Client: My target is human PRELID2: MGVSVDVHQVYKYPFEQVVASFLRKYPNPMDKNVISVKIMEEKRDESTGVIYRKRIAICQNVVPEILRKSLSTLVILCWKKVSILKVPNIQLEEESWLNPRERNMAIRSHCLTWTQYASMKEESVFRESMENPNWTEFIQRGRISITGVGFLNCVLETFASTFLRQGAQKGIRIMEMLLKEQCGAPLAE

The starting nanobody is: EVQLVESGGGLVQPGGSLRLSCAASGFTFSSWNMWWVRQAPGKGLEWVSRYSESGSITKYPDSVKGRFTISRDNAKNTLYLQMNSLRPEDTAVYYCAKETPEYWFALYKGKEPTWDERGQGTLVTVSS

Predicted complex (target, then binder):
Amino acid sequence: MGVSVDVHQVYKYPFEQVVASFLRKYPNPMDKNVISVKIMEEKRDESTGVIYRKRIAICQNVVPEILRKSLSTLVILCWKKVSILKVPNIQLEEESWLNPRERNMAIRSHCLTWTQYASMKEESVFRESMENPNWTEFIQRGRISITGVGFLNCVLETFASTFLRQGAQKGIRIMEMLLKEQCGAPLAE
Amino acid sequence: EVQLVESGGGLVQPGGSLRLSCAASGFTFSSWNMWWVRQAPGKGLEWVSRYSESGSITKYPDSVKGRFTISRDNAKNTLYLQMNSLRPEDTAVYYCAKETPEYWFALYKGKEPTWDERGQGTLVTVSS
């Protein structure tokens, strides 16, 4: 049930630089949809050095605009019939675990909006590449499950899968832009 | 959807050899780290080999190092485990698994990974 999108990318920059760029990702000129980000909790585990952070992001709801631009009649009908999809903003919760000693970072996010109808979750990991200590491996899994729209669940899940993949690609492009601006050309191997 | 199908298990005498295969589909096989894990009767899952996505790095625990060799054929979307000098302690169901972020979240929470993206397994029995 639901759809899943998996992404794997290698950034040719050291872990510390990639994490620094990730932490500066909001706000940025390529992601206009993020309105605000608030840190709700931050803790350091003294025994491991792991830094936990919880953030709440408020984002502009682009679902109505994306649905309106769709050429699919079924997708447009879903937009017109489901008023809950028209809320102006959505809330995302992000949790992160940064381990500077082991040079990895895990991030988990999920949508707090529409939980009665849909589950949207994303899990990501940055880690020092086993291939080259000057590179950073990124793996990500996005999952969407829609249960509250009846016969349109599969249509919306298929559309959502495309949205997840496009969002991941945009995130990669933003990261590469920030890394190039902050750190220069990628490190060759 | 991710599909992993293990094969090549069977009964073998101590000191013998087996080669396991894992046919993969539903994802870009060459881009992902791959694992072999095993489950002995009455025991939990235990990793026995890891292969990096590029194929440059392999890792083994001490219990199998020098006896087991992981390899990968990206053209055939197939992962292999060559097992030599088999011992009765190697008796287990062997699974191939695709690495996912879940592994890391389990470790950060102090829990055992579940290897949710694994196949049905192939039984290896080492006995006289």

Where is the site?

Consultant: It spans target strands carrying H8, W97, R108, R127 and R141, plus a loop containing M130 and E131. Numbering runs sequentially along each chain, without an antibody scheme. All structures and binding outcomes here are computed rather than measured. The starting nanobody has no reliable pose.

Client: What does E53R do, in the binder's CDR2?

Consultant: It comes out behind the start in the prediction and is dropped. The charge flips from negative to positive, but neither design settles convincingly on the target, so contacts cannot explain why.

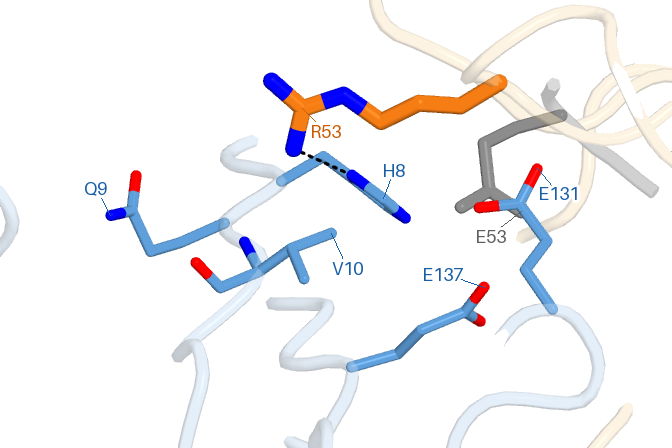
E53R near target H8, E131 and E137, with the old side chain gray, the new one orange and target residues blue. Throughout, dashed lines are the polar contacts of just the one model drawn; the description keeps to bonds found in a majority of the models.

Client: And R50E/E53Y, both in CDR2?

Consultant: That pair comes out far ahead and becomes the best design so far. A defined pose appears, with binder E50 against target M130. Binder Y53 lies against target H8, V10, E131 and E137 and hydrogen bonds to S129. Removing an acid beside two target glutamates may help, as may removing an arginine near target R127, but neither change can be credited alone.

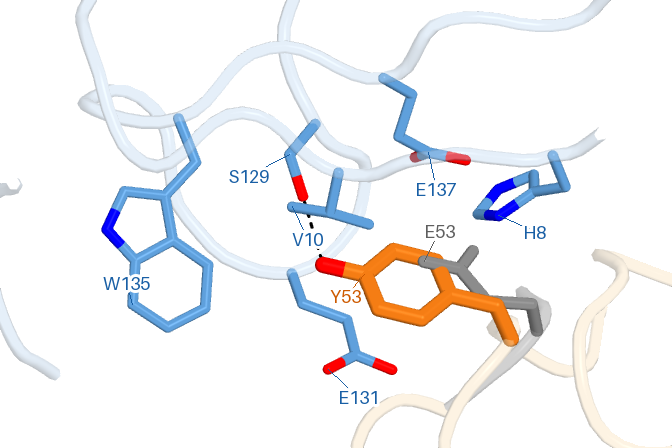
E53Y among target H8, V10, S129, E131 and E137.

Client: What about adding I57G/F105M, in CDR2 and CDR3?

Consultant: The prediction is about level, so neither is kept. Binder M105 meets the same target residues as the phenylalanine, W97, A106, I107, R108 and E123, suggesting that another hydrophobic side chain can serve. Glycine gives up the isoleucine's contact with target E131 and only grazes M130. Elsewhere, a salt bridge to target R127 forms while hydrogen bonds to H8 and S129 disappear.

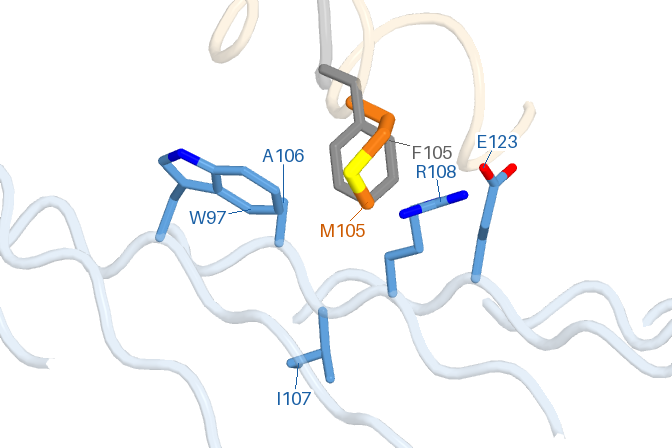
F105M beside target W97, A106, I107, R108 and E123.

Client: How does W32H/E102D fare, in CDR1 and CDR3?

Consultant: It falls far behind the best design so far, leaving no dependable pose. Before the changes, binder W32 covers target D6, V7, H8 and I139, while binder E102 forms salt bridges with target R141 and R143. A smaller, more polar ring could spoil the packing, or a shorter acid could miss the arginines.

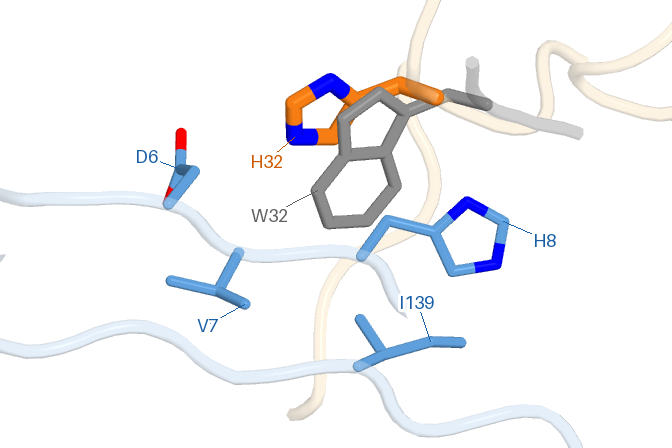
W32H with target D6, V7, H8 and I139.

Client: And I57T alone?

Consultant: It comes out about even and is set aside. Isoleucine rests on target E131, whereas the smaller threonine just brushes M130 and E131. That packing seems dispensable, though new contacts with target N99 and R141 may compensate.

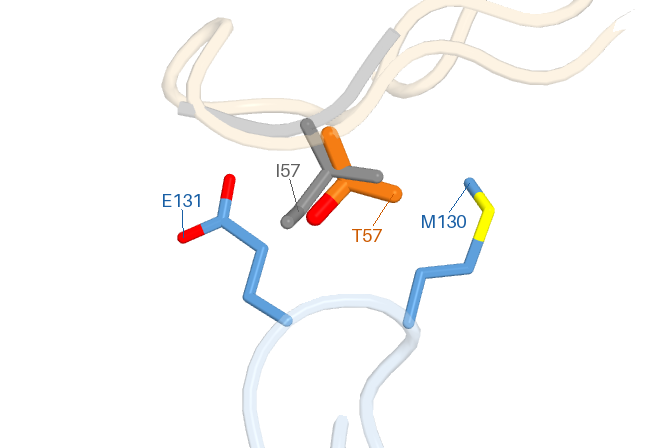
I57T beside target M130 and E131.

Client: What happens with I57S/K109E?

Consultant: This edges slightly ahead in the prediction, and both changes carry forward. Binder S57 trades packing on target E131 for contact with M130 and a hydrogen bond to its backbone. In CDR3, binder K109 puts a positive charge near target R108, whereas E109 forms a salt bridge with it. Either change could supply the small gain, as could the new bridge between binder E50 and target R127.

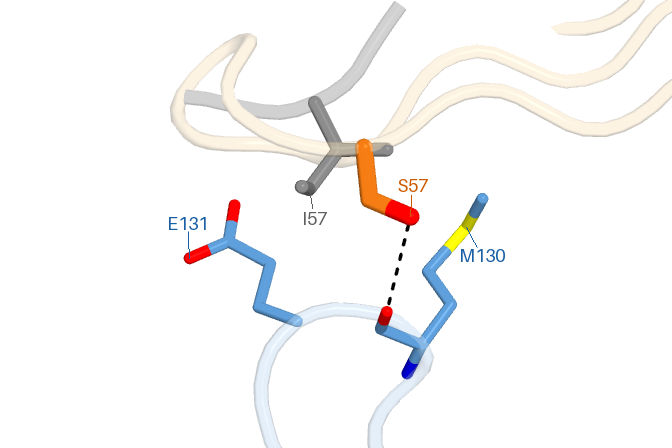
I57S next to target M130 and E131.

Client: What does W32K do?

Consultant: It lands far behind, and the binder can no longer be placed reliably. This isolates position 32: a flexible, charged lysine apparently cannot replace tryptophan's broad surface over target D6, V7, H8 and I139. The tryptophan stays.

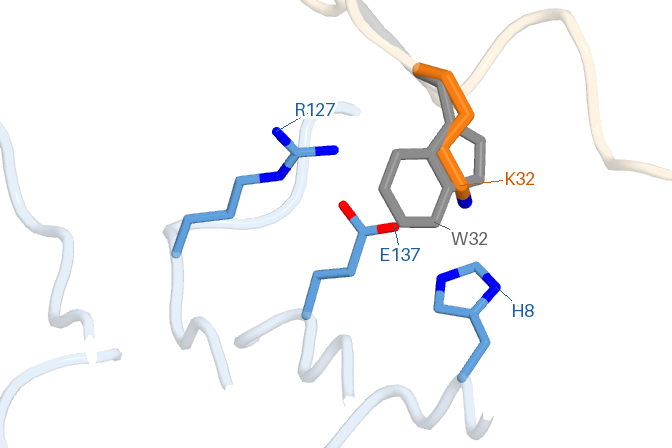
W32K with target H8, R127 and E137, the old binder overlaid on the new pose.

Client: And W104I, in CDR3?

Consultant: The prediction hardly moves, and the change is not kept. Binder W104 touches target N104, V125 and R127, while isoleucine reaches only V125. The large ring's extra reach therefore seems to add little.

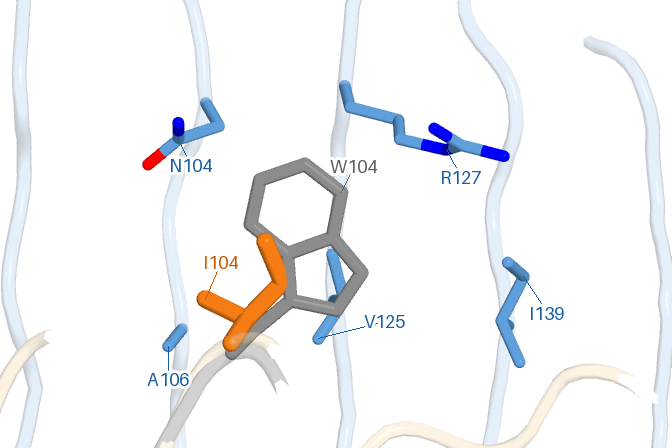
W104I near target N104, V125 and R127.

Client: How about Y51F, in CDR2?

Consultant: It comes out level with the best design so far, which stands. Binder Y51 makes no consistent target contact, and phenylalanine only skims target M130, so the hydroxyl appears unimportant.

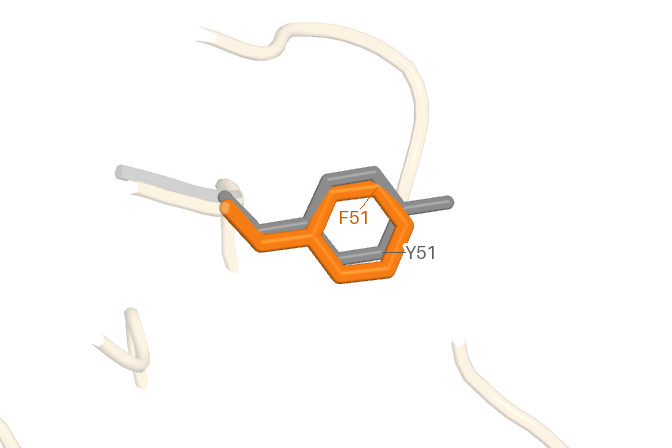
Y51F, with no target residue close enough to draw.

Client: What about S54D/E109K?

Consultant: The pair drops far behind, with no trustworthy pose. Beforehand, binder S54 hydrogen bonds to target E131 through both backbone and side chain, and binder E109 pairs with target R108. Each change would bring like charges together. Since earlier designs hold a pose with K109, I suspect the aspartate more, though it is not tested alone.

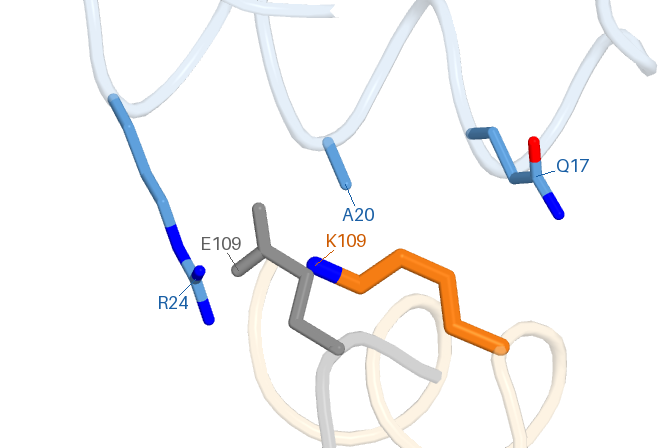
E109K with target Q17, A20 and R24, the old binder overlaid on the new pose.

Client: And Y51I?

Consultant: This comes out ahead in the prediction and becomes the best design so far. Unlike the tyrosine, isoleucine touches target M130, but only faintly, which hardly explains the gain. Elsewhere, binder Y108 adds a hydrogen bond to the backbone of target N104, so the effect may be indirect, through how the binder sits.

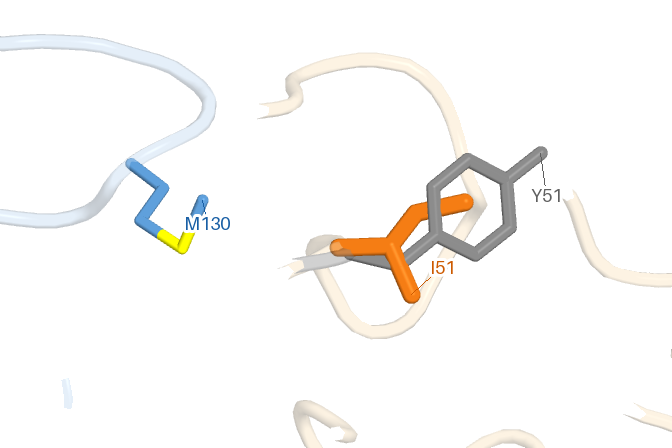
Y51I beside target M130.

Client: Where does S57K/Y108Q come out?

Consultant: Behind, so both are discarded. In CDR3, binder Y108 lies against target V50, W97, N99 and A106 and hydrogen bonds to N99 and N104; glutamine retains only W97. Binder K57 still touches target M130, with its hydrogen bond moving to the backbone of E131, while binder E50 loses its bridge to target R127. Losing the ring is a plausible cause, but the lysine may contribute.

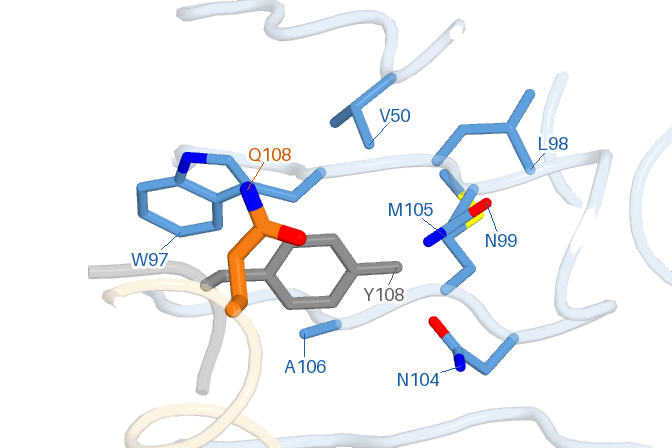
Y108Q among target V50, W97, N99, N104 and A106.

Client: What does Y53V do?

Consultant: It finishes about even, and tyrosine is retained. Valine gives up the packing on target H8, V10, E131 and E137 and makes a backbone hydrogen bond to E131. The ring thus looks optional, hinting that R50E/E53Y owes more to position 50 or to removing the acid at 53.

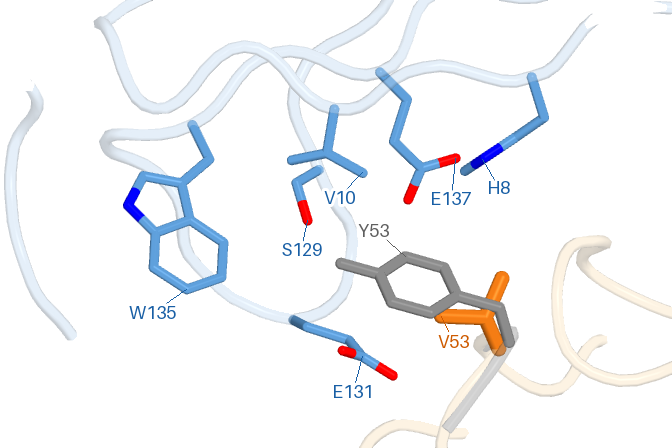
Y53V near target H8, V10, E131 and E137.

Client: And W32I/N33K, in CDR1?

Consultant: Neither ahead nor behind to speak of, so it is not adopted. Binder I32 merely grazes target H8, losing the tryptophan's broad contact. Binder K33 exchanges the asparagine's hydrogen bond to target E137 for packing on M130 and R127, despite the arginine's like charge. Tryptophan is evidently replaceable in this pairing, perhaps because isoleucine is hydrophobic or because the lysine compensates.

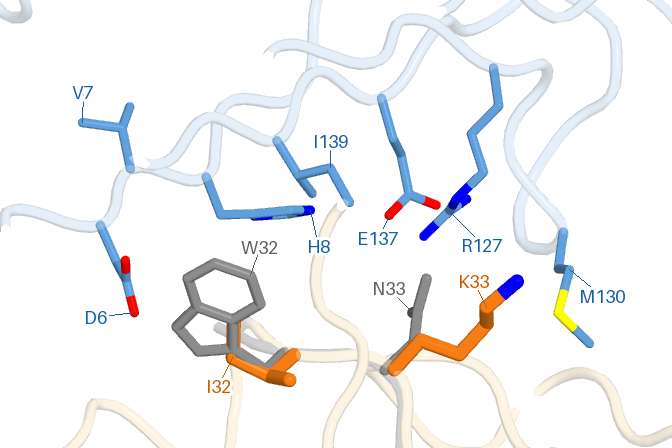
W32I/N33K with target H8, R127, M130, E137 and I139.

Client: Which design is best overall?

Consultant: The one carrying R50E/Y51I/E53Y/I57S/K109E, which comes out far ahead of the start with a confidently predicted interface: EVQLVESGGGLVQPGGSLRLSCAASGFTFSSWNMWWVRQAPGKGLEWVSEISYSGSSTKYPDSVKGRFTISRDNAKNTLYLQMNSLRPEDTAVYYCAKETPEYWFALYEGKEPTWDERGQGTLVTVSS

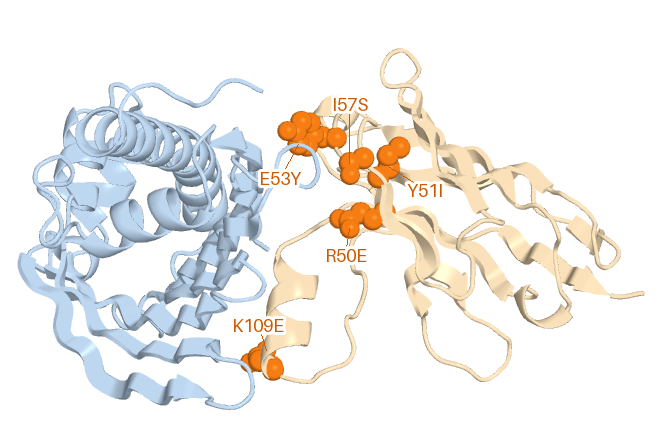
The whole final complex, with the target pale blue, the binder pale orange and side chains that differ from the start as orange spheres.

Client: So what does this target want from a binder?

Consultant: The predictions favor acids facing its arginines: binder E50 and E99 at target R127, binder E109 at target R108, and binder D116 and E117 at target R141. They also favor hydrophobic cover, with binder W32 over target H8 and I139, and binder F105 and Y108 around target W97. Serines at binder 52, 54, 56 and 57 hydrogen bond to the target's M130 and E131 loop, and isoleucine beats aromatic rings at binder 51.

Binder positions 53, 57, 104 and 105 tolerate some variety. The predictions disfavor lysine at 32 and, in the starting background, arginine at 53. With less certainty, because the changes come in pairs, they warn against an acid at 54, lysine at 109, W32H/E102D and losing the ring at 108.